An acidic protein surface with exposed nonpolar side chains poses a double problem for a binder, which has to cover the greasy groups while leaving nearby carboxylates either paired or in water. The target here, a bacterial DUF2695 domain-containing protein, presented such a surface to an 81-residue minibinder. All structures and binding effects described here were computed, not measured.

Target sequence: MVPATRNSQSDTSHDRRPPIPLSSLGDIFDHLDRTSMTGYECDHTFALTSTFLQKNNLPVEATLEWLGENGAGCDCEVIFNVCPEWEDAVGYTPPDEDDA

Starting binder sequence: SMSFEEFVEEAINILRRAIRLGLGMEDYYEELERSYRSGEISNKDDLADFVNEVLHSLFGRSKEAYKIFRRFRRLLREIMN

The predicted pose of the binder on its target:
């Protein structure tokens, strides 16, 4: 059940918590960054993110909604709109292009 | 902290590097210079919108494109800080 946190939900800042573990959020960032090196043609959807969530038995619809609230409309935007705000909290460092 | 003008200069330098790597970014380089000169890009929010468009064009291309993608991603984070 979604908790009714009155003040946090109306705040325009990016302090609302994701509906998945922070470690899983970091794993999404890692998956997207590594895939971005491989010649993947982005179709401006959440194809990669939703597949990751499904494979890991994570809530798909809620997570995509949260990502949308945080400025992402596609896999690309997860990396450049969501990741900068959350990478310190999850302890995420983007991979080196030579590691892929 | 960097000024708006310093951010524009950094974006230009990243685009020059992309052109040297053969990534076909000449149109973005010309657009940034024109938009800055004309005042269409006159503040950090305008520049962030431009950088966002560049990031979309670089995502998923290659390891060479990822080098440039990382630089623009870091720049965008700094602009929005």
């Amino acid at each position: 059940m979604v908790p009714a946190t009155r003040n946090s939900q109306s705040d325009t800042s990016h302090d609302r918590r994701p509906p998945i573990p922070l470690s899983s959020l970091g794993d999404i960032f890692d998956h997207l960054d590594r895939t971005s090196m491989t010649g993947y043609e982005c179709d401006h959807t959440f194809a990669l993110t939703s597949t990751f969530l499904q494979k890991n038995n994570l809530p798909v619809e809620a997570t995509l909604e949260w990502l949308g609230e945080n400025g992402a409309g596609c896999d690309c935007e997860v990396i450049f709109n969501v990741c900068p705000e959350w990478e310190d909290a999850v302890g995420y460092t983007p991979p080196d292009e030579d590691d892929a | 902290s960097m000024s708006f003008e310093e951010f524009v200069e950094e974006a230009i330098n990243i685009l020059r590097r992309a052109i040297r790597l053969g990534l076909g970014m000449e149109d973005y380089y010309e657009e940034l210079e024109r938009s800055y000169r004309s005042g269409e890009i006159s503040n950090k929010d305008d520049l962030a919108d431009f950088v966002n468009e560049v990031l979309h064009s670089l995502f998923g291309r290659s390891k060479e494109a990822y080098k440039i993608f990382r630089r623009f991603r870091r720049l965008l984070r700094e602009i929005m800080n």

In the starting model, the binder's third helix lay against the target's Phe80, the following loop met the stretch from Ser36 to Cys42, and the fourth helix faced several target carboxylates. Each variant was made from the running best, initially this design.

The first variant combined L55F in helix 3 with S62A in the loop, and it ranked worse. Binder Leu55 had rested on the target's Phe80, while Ser62 had only grazed target Ser36, Met37 and Gly39. No reliable bound arrangement emerged, so the effects of the added ring and the lost hydroxyl could not be separated.

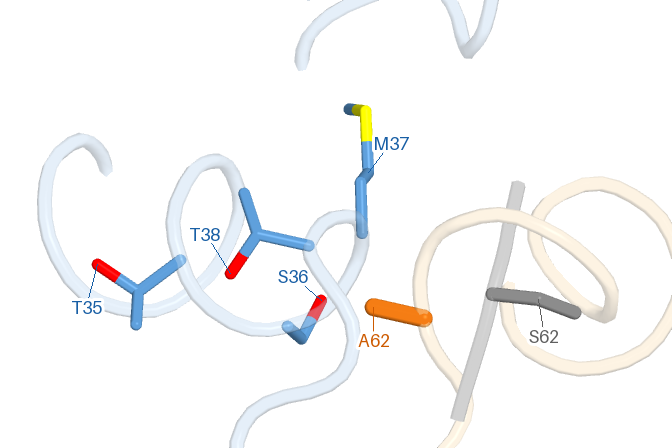
S62A, overlaid on the earlier design's pose near target Ser36 and Met37, with the old side chain gray, the new one orange and target residues blue. In every panel, a dashed line is a polar contact in that particular model; the text goes by what most predictions agree on, which may be fewer bonds.

Y66R, in helix 4, weakened predicted binding. The tyrosine had lain against target Asp33, Met37 and Glu97 and hydrogen-bonded to the backbone of Pro95. The variant could not be placed with confidence, but a positive charge near those acids was apparently no substitute for the broad phenolic ring.

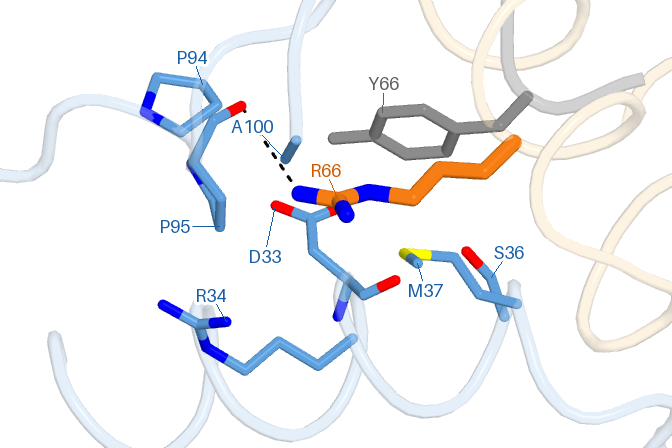
Y66R beside target Asp33, Met37 and Pro95.

With K63M, at the start of helix 4, the design ranked worse. Lys63 had joined target Met37 through a hydrogen bond between backbones. Methionine could in principle make the same bond, and the new pose was uncertain, so the contacts left the loss unexplained.

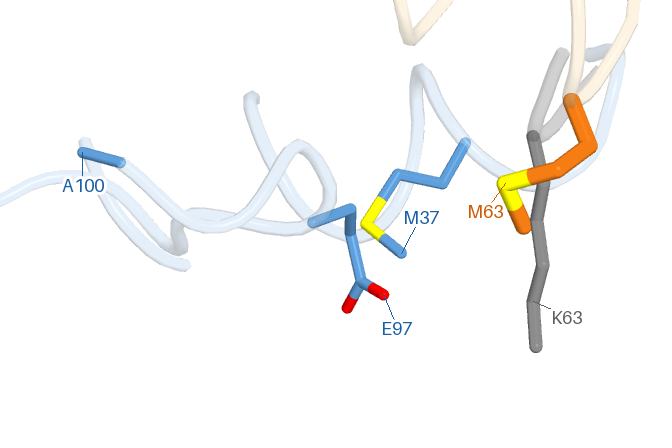
K63M with target Met37, Glu97 and Ala100.

Pairing H56F with K63Y also lowered the ranking. In helix 3, His56 had touched target His44, Glu77 and Phe80 and hydrogen-bonded to Glu77. A phenyl ring cannot form that bond, which was a plausible cost, although there was no dependable model and the mutation at 63 could have contributed.

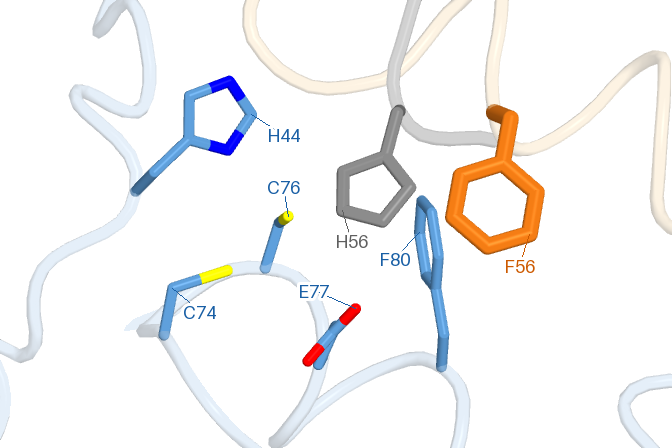
H56F among target His44, Glu77 and Phe80.

Predicted binding was weaker for the combination of F59L and R77H. The loop's Phe59 had nestled against target Ser36, Cys42 and Cys76, and Arg77 in helix 4 had formed salt bridges with target Glu87 and Asp88. Leucine offers less surface than phenylalanine, and histidine is mostly uncharged. Either could have mattered in a variant whose placement remained unresolved.

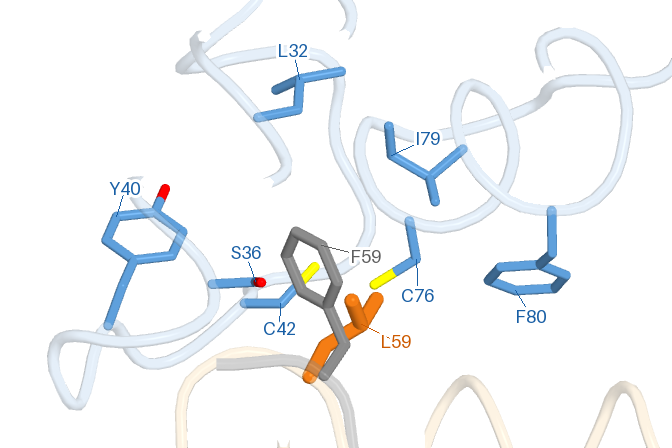
F59L, overlaid on the earlier design's pose, near target Ser36, Cys42 and Cys76.

The loop mutation G60Y ranked worse. Gly60 had made main-chain hydrogen bonds with target Ser36, Gly39 and Tyr40. Glycine permits close approaches and backbone angles that other residues resist, so a bulky ring probably disturbed this fit, though no trustworthy pose showed how.

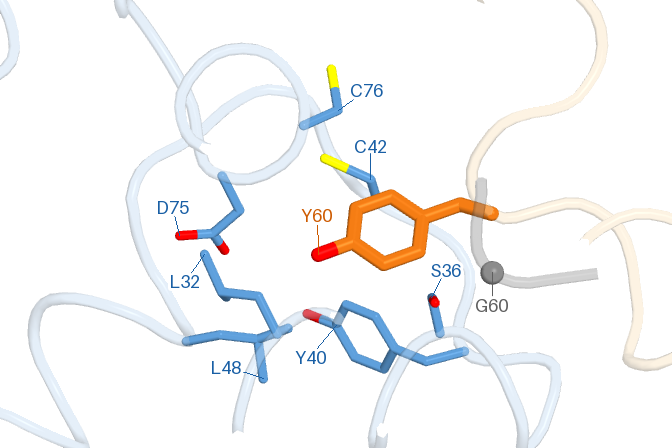
G60Y near target Ser36, Tyr40 and Cys42.

N52F, in helix 3, gave weaker predicted binding. Asn52 had leaned on the target's Phe80. Two phenyl rings can associate favorably, but only in a suitable geometry, and the variant yielded no clear arrangement to suggest that they did.

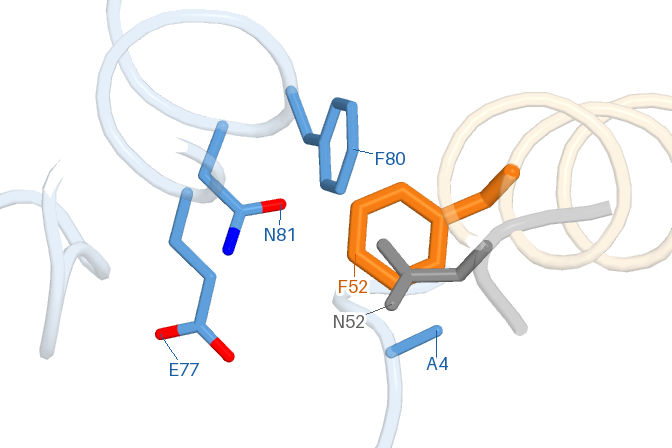
N52F beside target Glu77, Phe80 and Asn81.

F59Y left the ranking essentially unchanged and was not kept. Tyrosine retained the aromatic ring that had met target Ser36, Cys42 and Cys76, and its hydroxyl brought no evident benefit. Whether those contacts survived was unclear, because the pose was poorly defined.

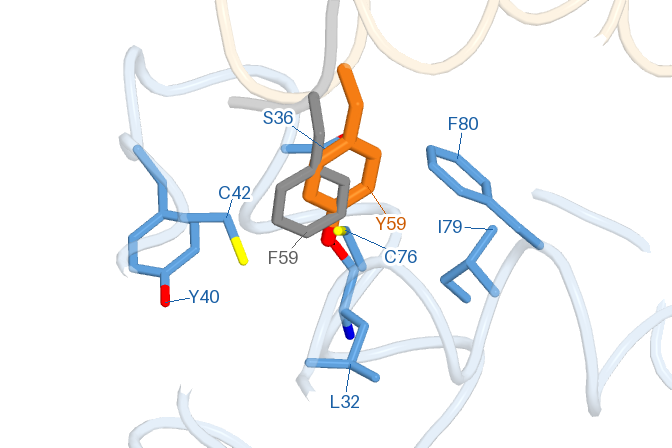
F59Y among target Ser36, Cys42 and Cys76.

On its own, K63Y ranked worse. The original backbone bond to target Met37 again offered no explanation, and no secure model replaced it. The result did show that the earlier loss with H56F and K63Y could not simply be assigned to removing the histidine.

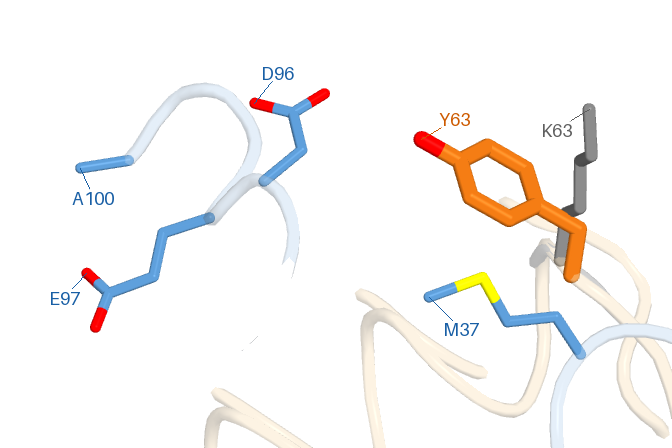
K63Y with target Met37, Asp96, Glu97 and Ala100.

R73L, in helix 4, made predicted binding weaker. Arg73 had formed a salt bridge with target Asp33 while lying against Ile79 and Pro94. Leucine could supply hydrocarbon but neither the charge nor the reach, a likely reason for the decline, although its own contacts could not be established.

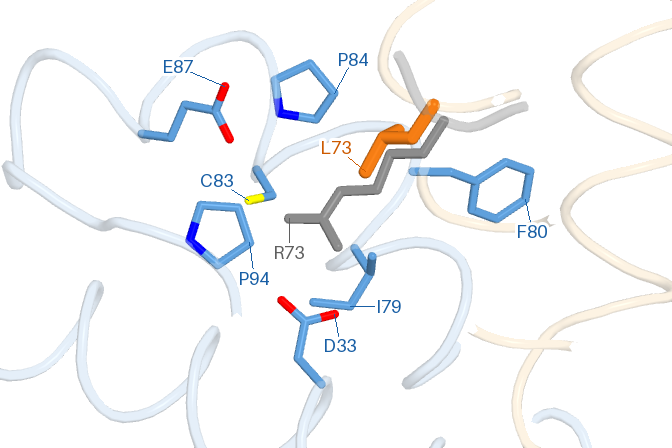
R73L near target Asp33, Ile79 and Pro94.

The L76Y variant ranked about level with the running best. Leu76, in helix 4, had only brushed the target's Phe80, whereas tyrosine settled against it. The fuller contact brought no clear advantage, and leucine stayed.

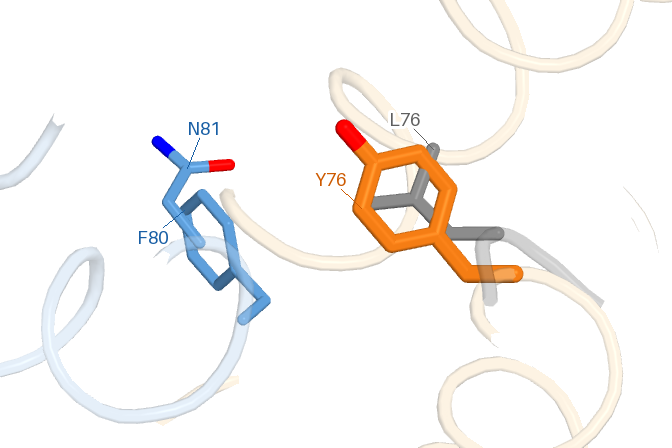
L76Y beside target Phe80 and Asn81.

Together, S62T and Y66E ranked worse. The loop serine had been marginal to the interface, but binder Tyr66 had covered target Met37 and touched Asp33 and Glu97. Glutamate removed the ring and may have been repelled by those acids. With paired mutations and no reliable pose, this remained an inference.

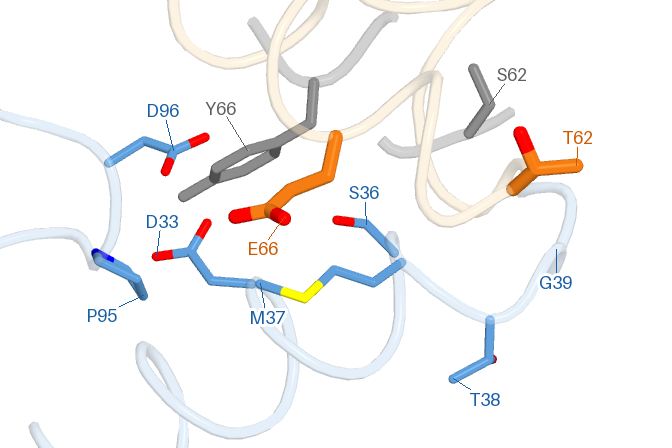
Y66E and S62T near target Asp33, Ser36, Met37 and Pro95.

R77H alone weakened predicted binding. The bound geometry was uncertain, but a short, largely neutral histidine would be unlikely to preserve the arginine's salt bridges to target Glu87 and Asp88. This mutation might therefore have accounted for the earlier loss when it accompanied F59L.

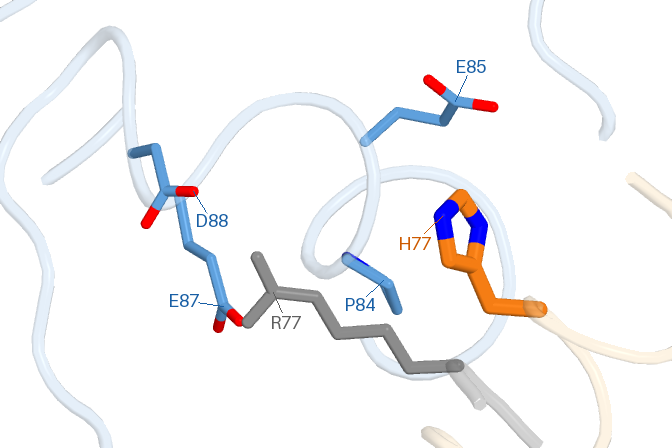
R77H with target Pro84, Glu87 and Asp88.

A variant carrying N52R and F59R ranked worse. Asn52 had touched target Phe80, and Phe59 had occupied the patch around target Cys42 and Cys76. Burying a charge in that patch would probably be costly, but the complex was not convincingly modelled and neither mutation was isolated.

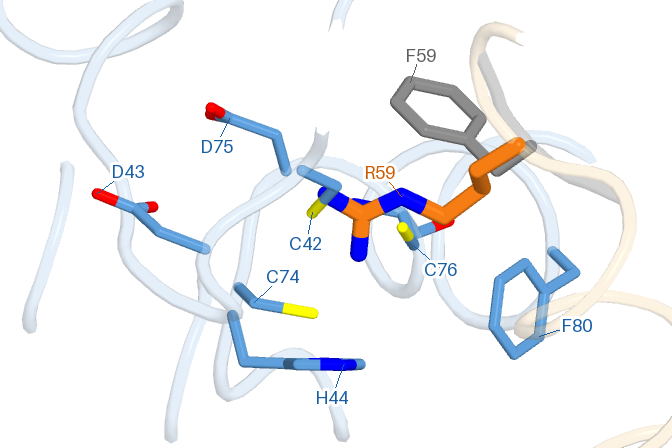
F59R, overlaid on the earlier design's pose, near target Cys42, Asp75 and Cys76.

F59W made predicted binding far stronger, and this variant became the running best. Tryptophan kept the loop's contacts with target Ser36, Cys42 and Cys76 and extended them to Tyr40 and Phe80. The larger indole appeared to fill a hollow that a single ring had only partly occupied. Elsewhere, binder Lys63 gained packing against target Met37, while binder Arg73 lost its contact with target Ile79.

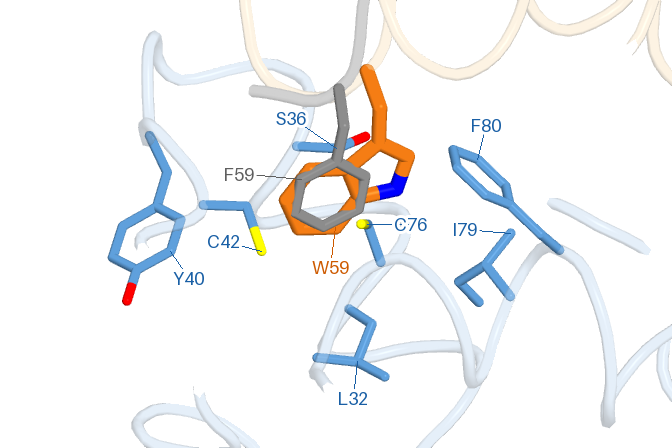
F59W among target Ser36, Tyr40, Cys42, Cys76 and Phe80.

Added to the Trp59 design, R70M ranked better and was carried forward. In that design Arg70, in helix 4, had formed salt bridges with target Asp96 and Glu97, whereas methionine lay against Pro94. Exposed ion pairs often yield little because water already solvates both partners, so a nonpolar contact with the proline ring may have been worth more.

The rest of the interface shifted too, which complicated that reading. Binder Asn52 regained target Phe80, and binder His56 met Cys76 and recovered its hydrogen bond to Glu77. Meanwhile Trp59 left the target's Phe80, and Tyr66 lost both its contact with target Glu97 and its bond to the Pro95 backbone.

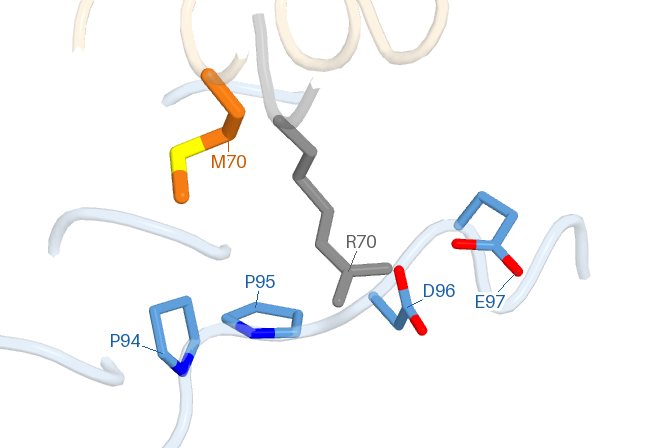
R70M beside target Pro94, Asp96 and Glu97.

N52R and R77Y, introduced together, strengthened predicted binding, and both entered the running best. Arg52 rested on target Phe80 as asparagine had. Tyr77 lay on target Pro84, as Arg77 had by this stage, its original salt bridges being gone. Arginine can lie across an aromatic face and tyrosine pairs well with proline, so either might have improved an existing contact. The partners were unchanged, however, and neither mutation could be credited alone.

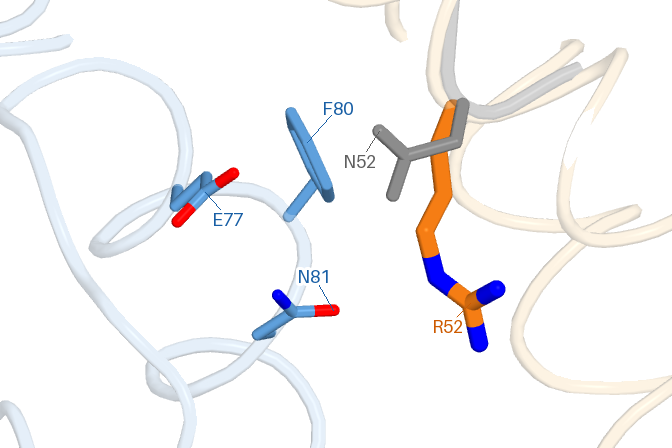
N52R with target Glu77, Phe80 and Asn81.

The combination of K63E and Y66W ranked far worse. Glu63 kept the backbone bond to target Met37 and the packing against Met37 and Ala100, but lost the hydrogen bond that lysine had by then made to the Ala100 backbone. Trp66 preserved the tyrosine's contacts with target Asp33 and Met37 and added Pro95 and Glu97. In the binder's loop, however, Gly60 and Arg61 both lost main-chain bonds to target Ser36. The larger ring may have displaced the loop, or the glutamate may have been unwelcome beside the target's acidic tail.

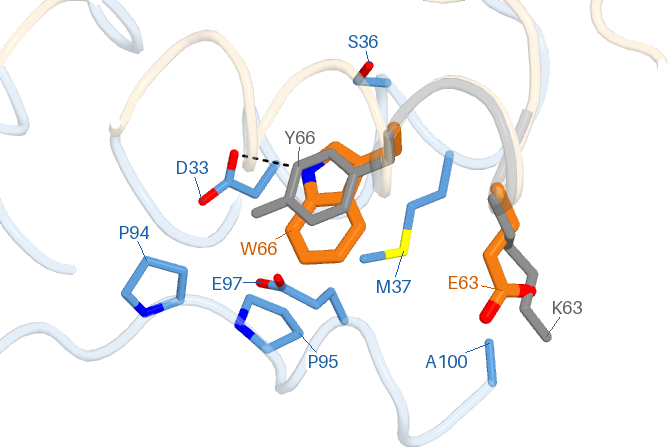
Y66W and K63E near target Asp33, Ser36, Met37, Glu97 and Ala100.

The reversion W59F weakened predicted binding. In the running best, Trp59 had reached target Leu32, Ser36, Tyr40, Cys42, Leu48, Asp75 and Cys76. Phenylalanine no longer touched Leu32, Tyr40 or Leu48, which supported the idea that the indole's value lay in reaching these hydrophobic walls.

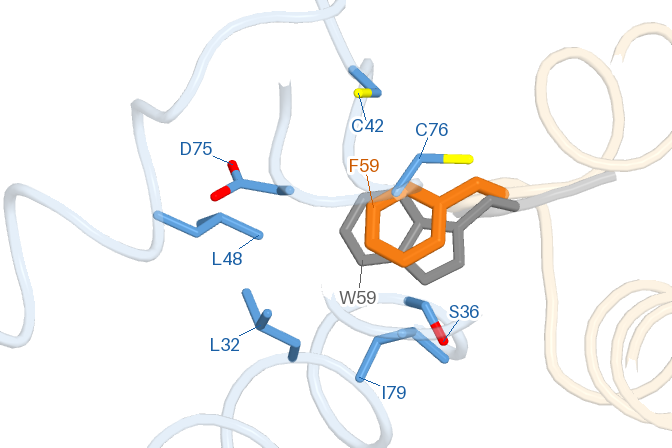
W59F among target Leu32, Ser36, Cys42, Leu48 and Cys76.

The best design overall thus carried N52R, F59W, R70M and R77Y. It ranked far better than the start, and its interface was modelled with confidence.

Final binder sequence: SMSFEEFVEEAINILRRAIRLGLGMEDYYEELERSYRSGEISNKDDLADFVREVLHSLWGRSKEAYKIFMRFRRLLYEIMN

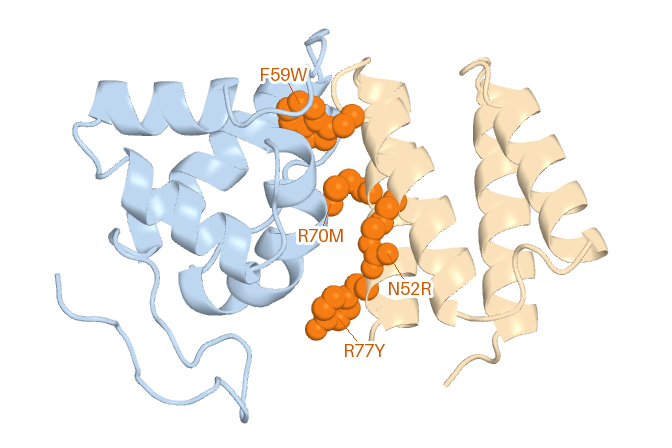
The final complex, with the target pale blue, the binder pale orange and the side chains that differ from the start as orange spheres.

Above all, the predictions favored tryptophan at binder position 59, in the hollow lined by target Leu32, Tyr40, Cys42, Leu48 and Cys76, followed by a glycine at 60 that let the backbones pair. Around the target's Phe80, the favored binder assembled Arg52, Leu55, His56, Phe69, Arg73 and Leu76, with the histidine also bonding to target Glu77. Along helix 4, the preferred residues were lysine at 63 and tyrosine at 66 beside target Met37, methionine at 70 against Pro94, and arginine at 73, finally paired with Glu87. Tyrosine at 77, against target Pro84, was supported only jointly with Arg52.

The predictions argued against shrinking the ring at 59, adding bulk at 60, exchanging Tyr66 for a charged residue, removing the positive side chains at 63 or 73, and placing histidine at 77. Despite its acidity, this target appeared to reward positive charge only at selected positions, and elsewhere to prefer well-fitted nonpolar contacts that left the loop's backbone hydrogen bonds intact.